# Substitutions in a minibinder against a VapC ribonuclease

The target is a bacterial PIN domain ribonuclease of the VapC toxin family.

Target sequence: MNDKYFIDTNIFVYCFDESNTEKKVRSLTIIGEALQSGKGIISWQVVQEFLNVSTKKFVSPLKAVDAKSYLQKVLFPLCAVFPNLNIYQNTIEIQEKTGYSFYDSMIVASALSQDCSILFSEDLHNGMKIEDLQVINPFV

Starting binder: MKFLLTKKELKYYVKYKHGIDPDNTTDEDLKEFVKSEEFKRIFNRLKAIYSALADDDGEKFKNLSFEEYVKKILEKLNQ

In silico complex, binder last:
Amino acid sequence: MNDKYFIDTNIFVYCFDESNTEKKVRSLTIIGEALQSGKGIISWQVVQEFLNVSTKKFVSPLKAVDAKSYLQKVLFPLCAVFPNLNIYQNTIEIQEKTGYSFYDSMIVASALSQDCSILFSEDLHNGMKIEDLQVINPFV
Amino acid sequence: MKFLLTKKELKYYVKYKHGIDPDNTTDEDLKEFVKSEEFKRIFNRLKAIYSALADDDGEKFKNLSFEEYVKKILEKLNQ
Repeated sequence: MNDKYFIDTNIFVYCFDESNTEKKVRSLTIIGEALQSGKGIISWQVVQEFLNVSTKKFVSPLKAVDAKSYLQKVLFPLCAVFPNLNIYQNTIEIQEKTGYSFYDSMIVASALSQDCSILFSEDLHNGMKIEDLQVINPFV
Repeated sequence: MKFLLTKKELKYYVKYKHGIDPDNTTDEDLKEFVKSEEFKRIFNRLKAIYSALADDDGEKFKNLSFEEYVKKILEKLNQ
């Protein structure tokens, strides 16, 4: 069993959520452990989604200097997956099999491309197993 | 963004590390926890994350030793 895990975008978002202390602490723990161990990873899609949300939709949007620093020091060290033909083809297959949205299916395809055993996600069905990947909601 | 972990945040770290209900975590439990090697690892991980942000909290956090940080937490817990 591979001990790599994939981290969905909302985990990064909860690190900045002062209104939910429990989810903030859990998310900081997941990301801090990923940076230290190298076992938690993300994709280009997660990077793009976080940069857009953090600079436009946060109650206190990140300034450009902070977004660039966060990209360099936190997001990019975790980013192990980049777009290729096989990931997009597998995204379409997963979408057909699961009924997930295209973008959620691409998160799953990216995790599978790196042989992750766990996908940490709040928005996907907790406990669902796709091939050897298990979806876990870290907040339940 | 807060420079110093709150009592509520500390209780959730204890919950996720040890499975202890936050409602059952005493101030003495927290004082022991913040002195532990486990909390030193948490401090270092938080330092890595918060140093990525260019605000005052990132700079203050980056410059504190673990011992100085724990001292500030213990002072706050004694209030």

All structures and outcomes here come from computation, not from an assay.

## Y12H and Y13E

The Y12H/Y13E variant of the binder is predicted to lose much of its affinity. In the parent, the best design so far, both tyrosines lie in helix 1 and rest against target V25, with Y12 also reaching T21 and E22. The variant cannot be placed reliably. Smaller, more polar side chains plausibly cover the valine poorly.

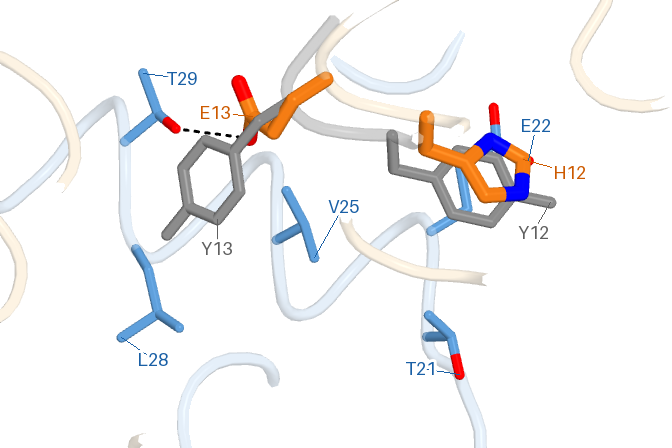
Y12H and Y13E near target T21, E22 and V25, with old side chains in gray, new ones in orange and target residues in blue. Dashes in these pictures mark polar contacts in a single prediction; some don't hold up in repeat predictions, and the text doesn't count them.

## A52L and L53V

Within the binder, the A52L/L53V change sharply decreases predicted affinity. The parent's A52, in helix 3, sits against target Y70 and K73 while its backbone hydrogen-bonds to S69. L53, in the following loop, contacts target F16 and D66. No dependable binding mode emerges, perhaps because leucine crowds the alanine's site or valine shortens the loop's reach.

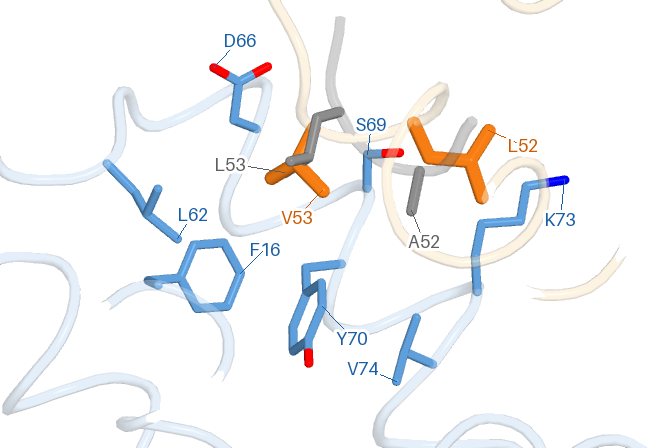
A52L and L53V with target F16, D66, S69, Y70 and K73.

## K15R and Y16F

In silico, K15R with Y16F should lower affinity considerably. In helix 1, arginine keeps the lysine's salt bridge to target E22. Phenylalanine keeps the tyrosine's packing against target E22, V25 and R26 but lacks the hydroxyl that hydrogen-bonded to E22. So modest a change in contacts does not readily explain the drop.

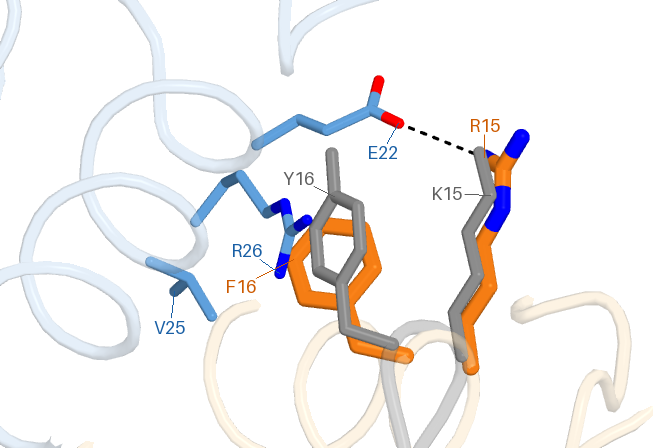
K15R and Y16F beside target E22, V25 and R26.

## E9I and Y13D

Should the binder carry E9I and Y13D, its affinity is expected to fall steeply. The parent's E9, in helix 1, lies near the like-charged target E18 but forms a salt bridge with K24 and touches T21 and V25. Isoleucine cannot form that bridge, and aspartate replaces a ring that covered V25 with a charge. Either could matter, and the variant's placement is uncertain.

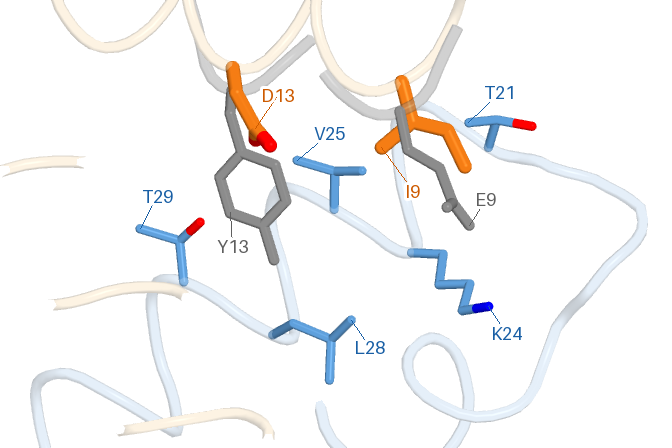
E9I and Y13D laid onto the parent's pose, near target T21, K24 and V25.

## K8Y and A52K

The K8Y/A52K variant is predicted to bind far more weakly. In the parent, K8 of helix 1 leans on target T21, and the new complex is too uncertain to show what tyrosine does there. Lysine at 52 would bring bulk and positive charge next to target K73, a plausible source of the loss.

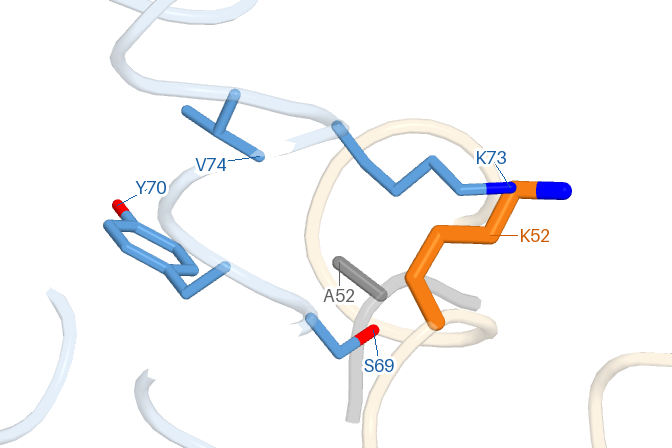
A52K among target S69, Y70, K73 and V74.

## Y13I and K17H

Within the binder, the Y13I/K17H change decreases computed affinity. Isoleucine only grazes target V25, where the tyrosine made firm contact. Further along helix 1, histidine gives up the lysine's salt bridge to target E33 and just brushes T29 and E33. Both side chains are shorter, and histidine is mostly uncharged, so both may contribute.

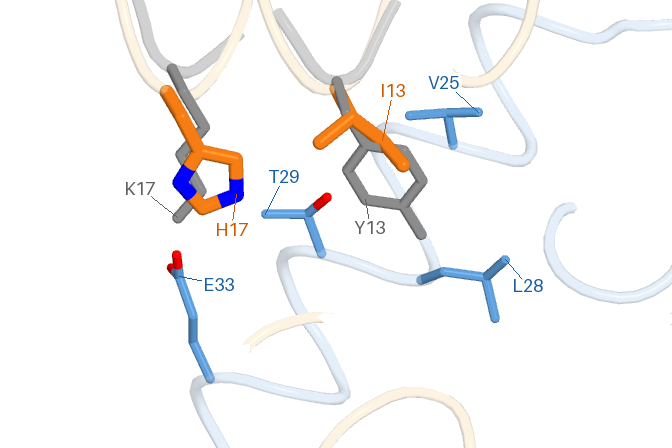
Y13I and K17H facing target V25, T29 and E33.

## E9K and L46I

In silico, E9K with L46I should lower affinity greatly. Reversing the charge at 9 would turn the attraction to target K24 into repulsion. In helix 3, the parent's L46 rests on target L28, and isoleucine branches closer to the backbone, which may spoil the fit. Without a trustworthy model of the complex, both explanations remain guesses.

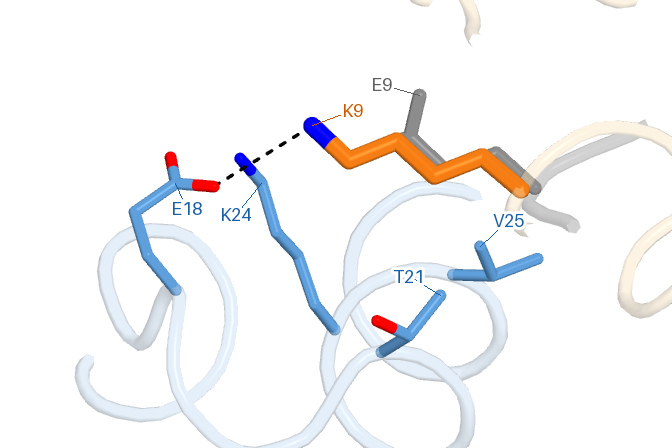
E9K near target E18, T21, K24 and V25.

## L46F and A52L

Should the binder carry L46F and A52L, its predicted affinity will fall a long way. Both substitutions add bulk to helix 3, one where it meets target L28 and the other at Y70 and K73. The variant finds no convincing position, which suggests that this face has little room to spare.

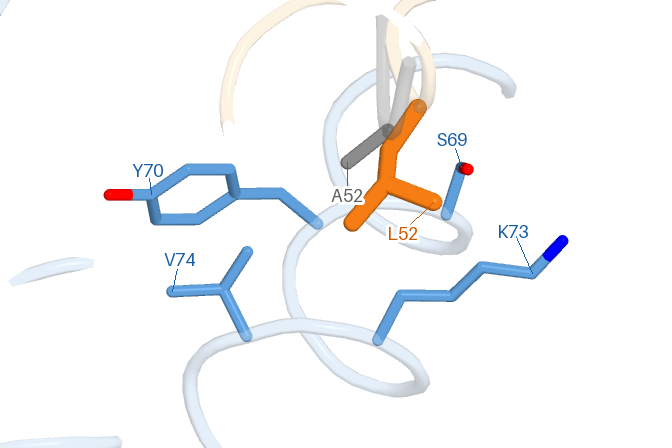
A52L with target S69, Y70, K73 and V74.

## Y13W and R45N

The Y13W/R45N variant loses affinity in the prediction. Tryptophan extends the contact at 13 from target V25 to L28 and T29. In helix 3, however, R45 had a salt bridge to target E33 and a hydrogen bond to Q36, and here asparagine touches only G32. The extra packing apparently does not make up for these polar bonds.

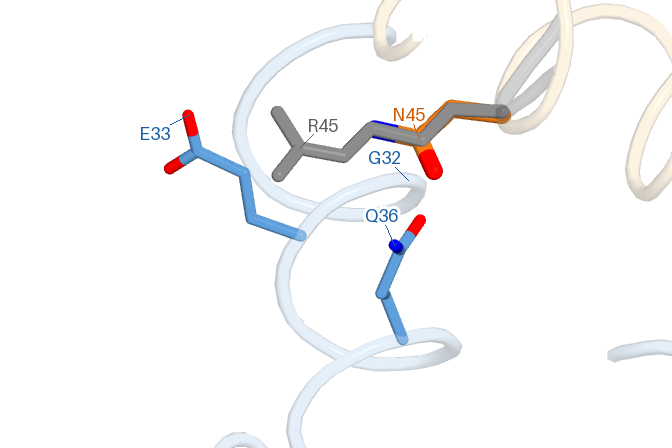
R45N opposite target G32, E33 and Q36.

## E9Q and A52L

Within the binder, the E9Q/A52L change strongly decreases predicted affinity. Glutamine removes the charge that paired with target K24, and the complex again cannot be modelled with confidence. Every variant that enlarges A52 has fared this way, which points to a tight space by target Y70 and K73, although each also carries a second substitution.

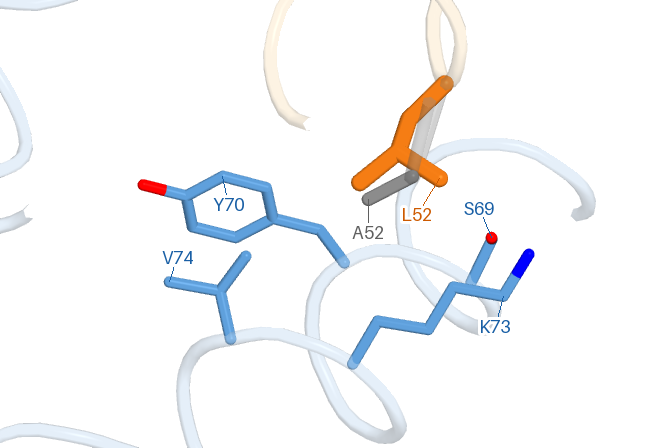
A52L beside target S69, Y70 and K73.

## Y13F and R45E

In silico, Y13F with R45E should lower affinity. Phenylalanine keeps target V25 and adds L28, a reasonable nonpolar match. Glutamate at 45 retains only target G32, losing the arginine's bonds to E33 and Q36. An acid facing the acidic E33 seems the likelier cause.

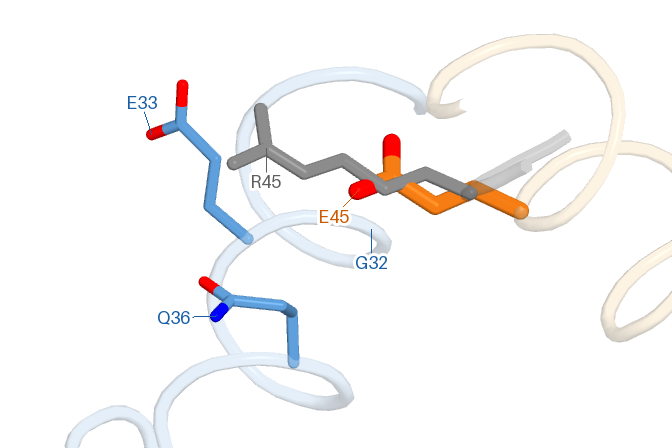
R45E near target G32, E33 and Q36.

## Y16F and A54G

Should the binder carry Y16F and A54G, its affinity is expected to hold about steady. Phenylalanine now contacts only target R26, with no hydrogen bond to E22. In the loop, glycine preserves the alanine's backbone hydrogen bond to target D66, while binder D55 moves near that like charge. The tyrosine hydroxyl thus looks dispensable, casting suspicion on K15R or the combination in the earlier Y16F variant.

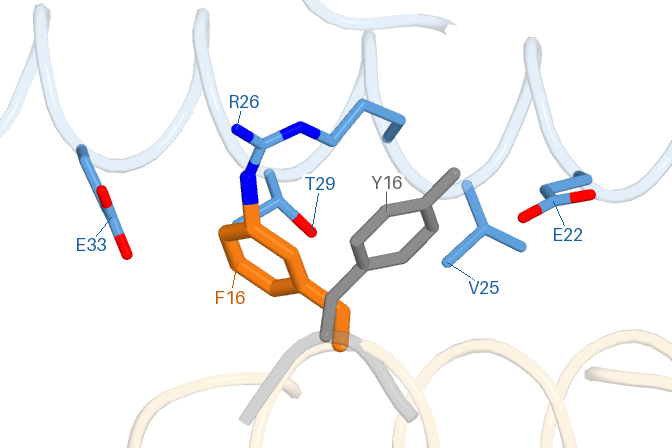
Y16F with target E22, V25 and R26.

## Y16I and L53Q

The Y16I/L53Q variant is predicted to lose affinity. Isoleucine keeps target V25 and R26 but leaves E22. Glutamine at 53 barely reaches target F16 and D66. Since losing E22 was tolerated in the previous variant, the polar replacement for a leucine that met an aromatic ring may matter more.

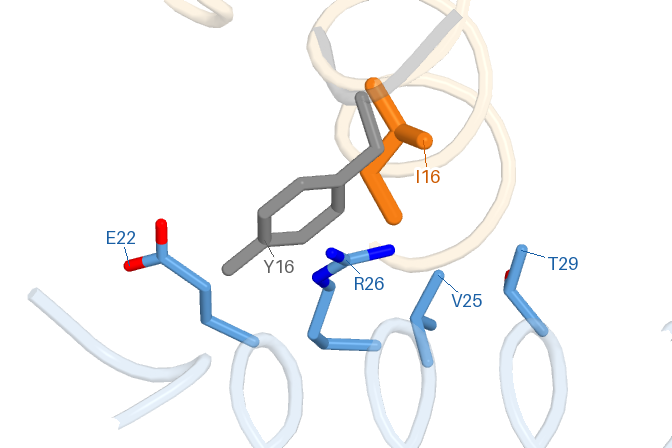
Y16I beside target E22, V25 and R26.

## Y16W and R45N

Within the binder, the Y16W/R45N change increases predicted affinity. Tryptophan hydrogen-bonds to the backbone of target E22 and lies against E22, R26 and now F139, though no longer V25. Asparagine hydrogen-bonds to target E33 and Q36, and binder R41 takes over the salt bridge to E33.

R45N made neither hydrogen bond alongside Y13W, so its effect appears to depend on context, and neither substitution can claim the gain alone. This variant becomes the parent.

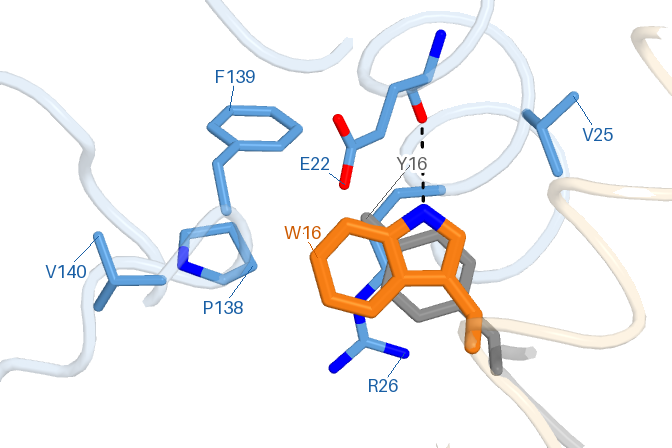
Y16W among target E22, R26 and F139.

## W16E and I73V

In silico, W16E with I73V should raise affinity. Glutamate abandons the tryptophan's contacts with target E22 and F139, forming instead a salt bridge to R26 and a hydrogen bond to T29. Binder position 73, in helix 5, has no lasting target contact with either side chain. The new charge pair is the natural explanation, although an indirect effect of I73V is possible. Both substitutions carry forward into the new parent.

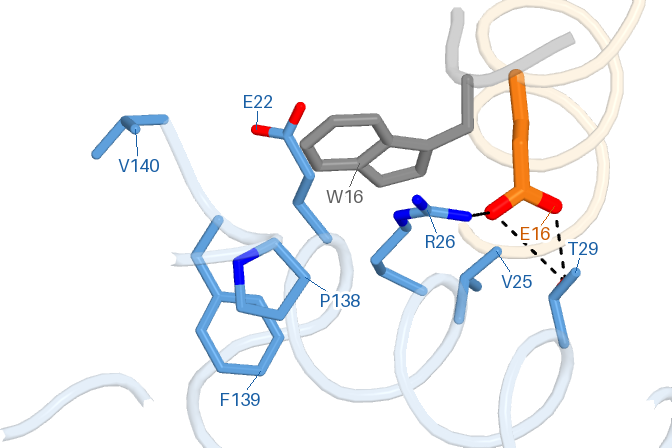
W16E with target E22, R26, T29 and F139.

## E9D and Y13F

Should the binder carry E9D and Y13F, its computed affinity will stay about level. The shorter aspartate keeps the salt bridge to target K24 and no longer lies near E18, but loses T21 and V25. Phenylalanine adds target L28. Binder I49 and Y50 gain target G32 and L28 respectively, while L53 leaves target F16. These shifts seem to balance, and the parent is retained.

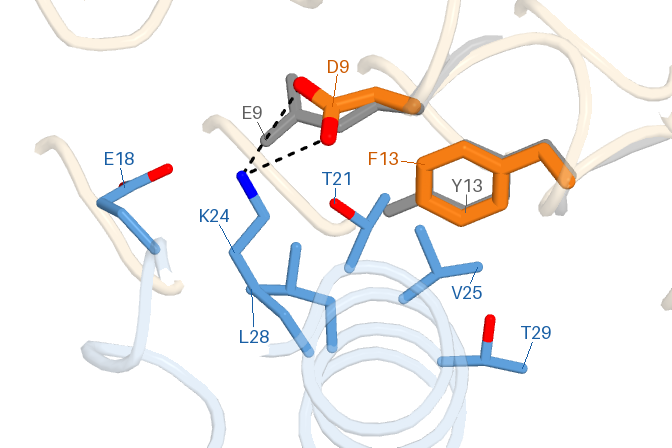
E9D and Y13F near target K24, V25 and L28.

## K8E and Y13L

The K8E/Y13L variant is predicted to lose affinity. Locally little seems lost: glutamate adds a hydrogen bond to target T21, and leucine still meets V25. Elsewhere, binder E16 gains contact with target R26, but R41 and N45 lose their bonds to target E33, which pairs with binder K17 instead. That rearrangement may account for the decline.

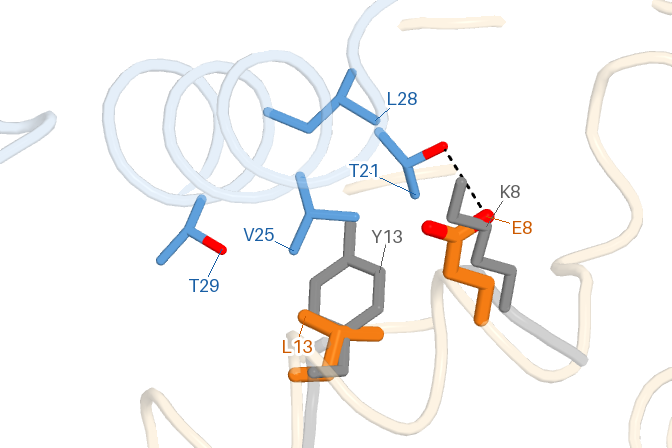
K8E and Y13L beside target T21 and V25.

## Y13F and A54L

Within the binder, the Y13F/A54L change leaves predicted affinity essentially unaltered. Phenylalanine again covers target V25 and L28. Leucine keeps the backbone hydrogen bond to target D66 and adds contact with S69. The extra contacts bring no clear benefit, so the parent stays.

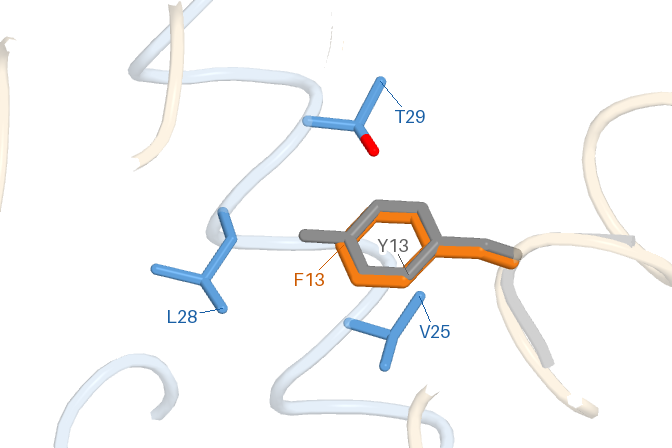
Y13F against target V25 and L28.

## Y13V and E16Q

In silico, Y13V with E16Q should lower affinity substantially. Valine still touches target V25. Glutamine rests against target V25 and R26 but loses the salt bridge to R26 and the hydrogen bond to T29. Binder K17 pairs with target E33, R41 and N45 loosen their hold on it, and L53 leaves target F16. The result fits a useful charge at 16, though losing the ring at 13 may also count.

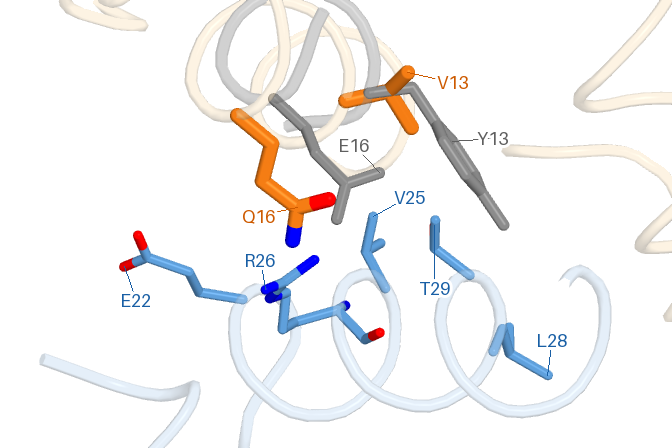
Y13V and E16Q with target V25, R26 and T29.

## The final design

The best design is the W16E/I73V variant, which differs from the start by Y16E, R45N and I73V. Its interface is modelled with confidence, and its predicted binding is far better than that of the starting binder.

Final binder: MKFLLTKKELKYYVKEKHGIDPDNTTDEDLKEFVKSEEFKRIFNNLKAIYSALADDDGEKFKNLSFEEYVKKVLEKLNQ

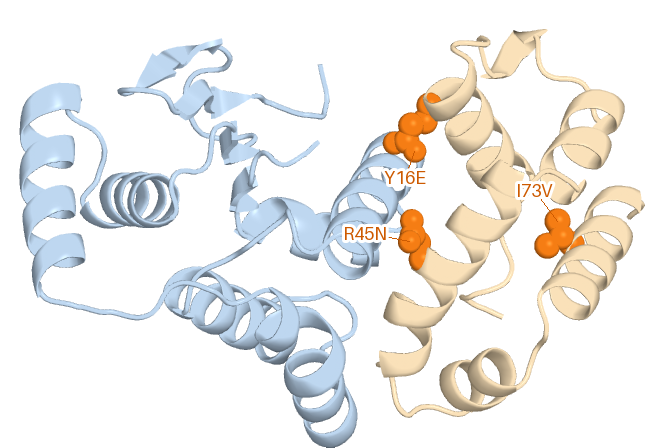
The final complex, with the target in pale blue, the binder in pale orange and side chains that differ from the start as orange spheres.

## What this target wants from a binder

The predictions favor a nonpolar center bordered by matched polar groups. Because the substitutions came in pairs, preferences at single positions are inferences.

At the center, binder Y12 and Y13 cover target V25, while L46 and I49 meet L28. Position 13 does best with tyrosine or phenylalanine, and every variant with an aliphatic or acidic residue there scores lower.

Along helix 1, the predictions favor an acid at 9 for target K24, lysine at 15 for E22, and glutamate at 16 for R26 and T29. In helix 3, target E33 and Q36 are served by R45 or, in the best design, by N45 together with R41.

At the far end, the favored residues are a small alanine at 52 against target Y70 and K73, and leucine at 53 near target F16. Position 54 binds target D66 through its backbone and accepts glycine, alanine or leucine.

The predictions argue against bulk at 52, loss of the acid at 9, an acid at 45 facing target E33, and removal of the aromatic ring at 13.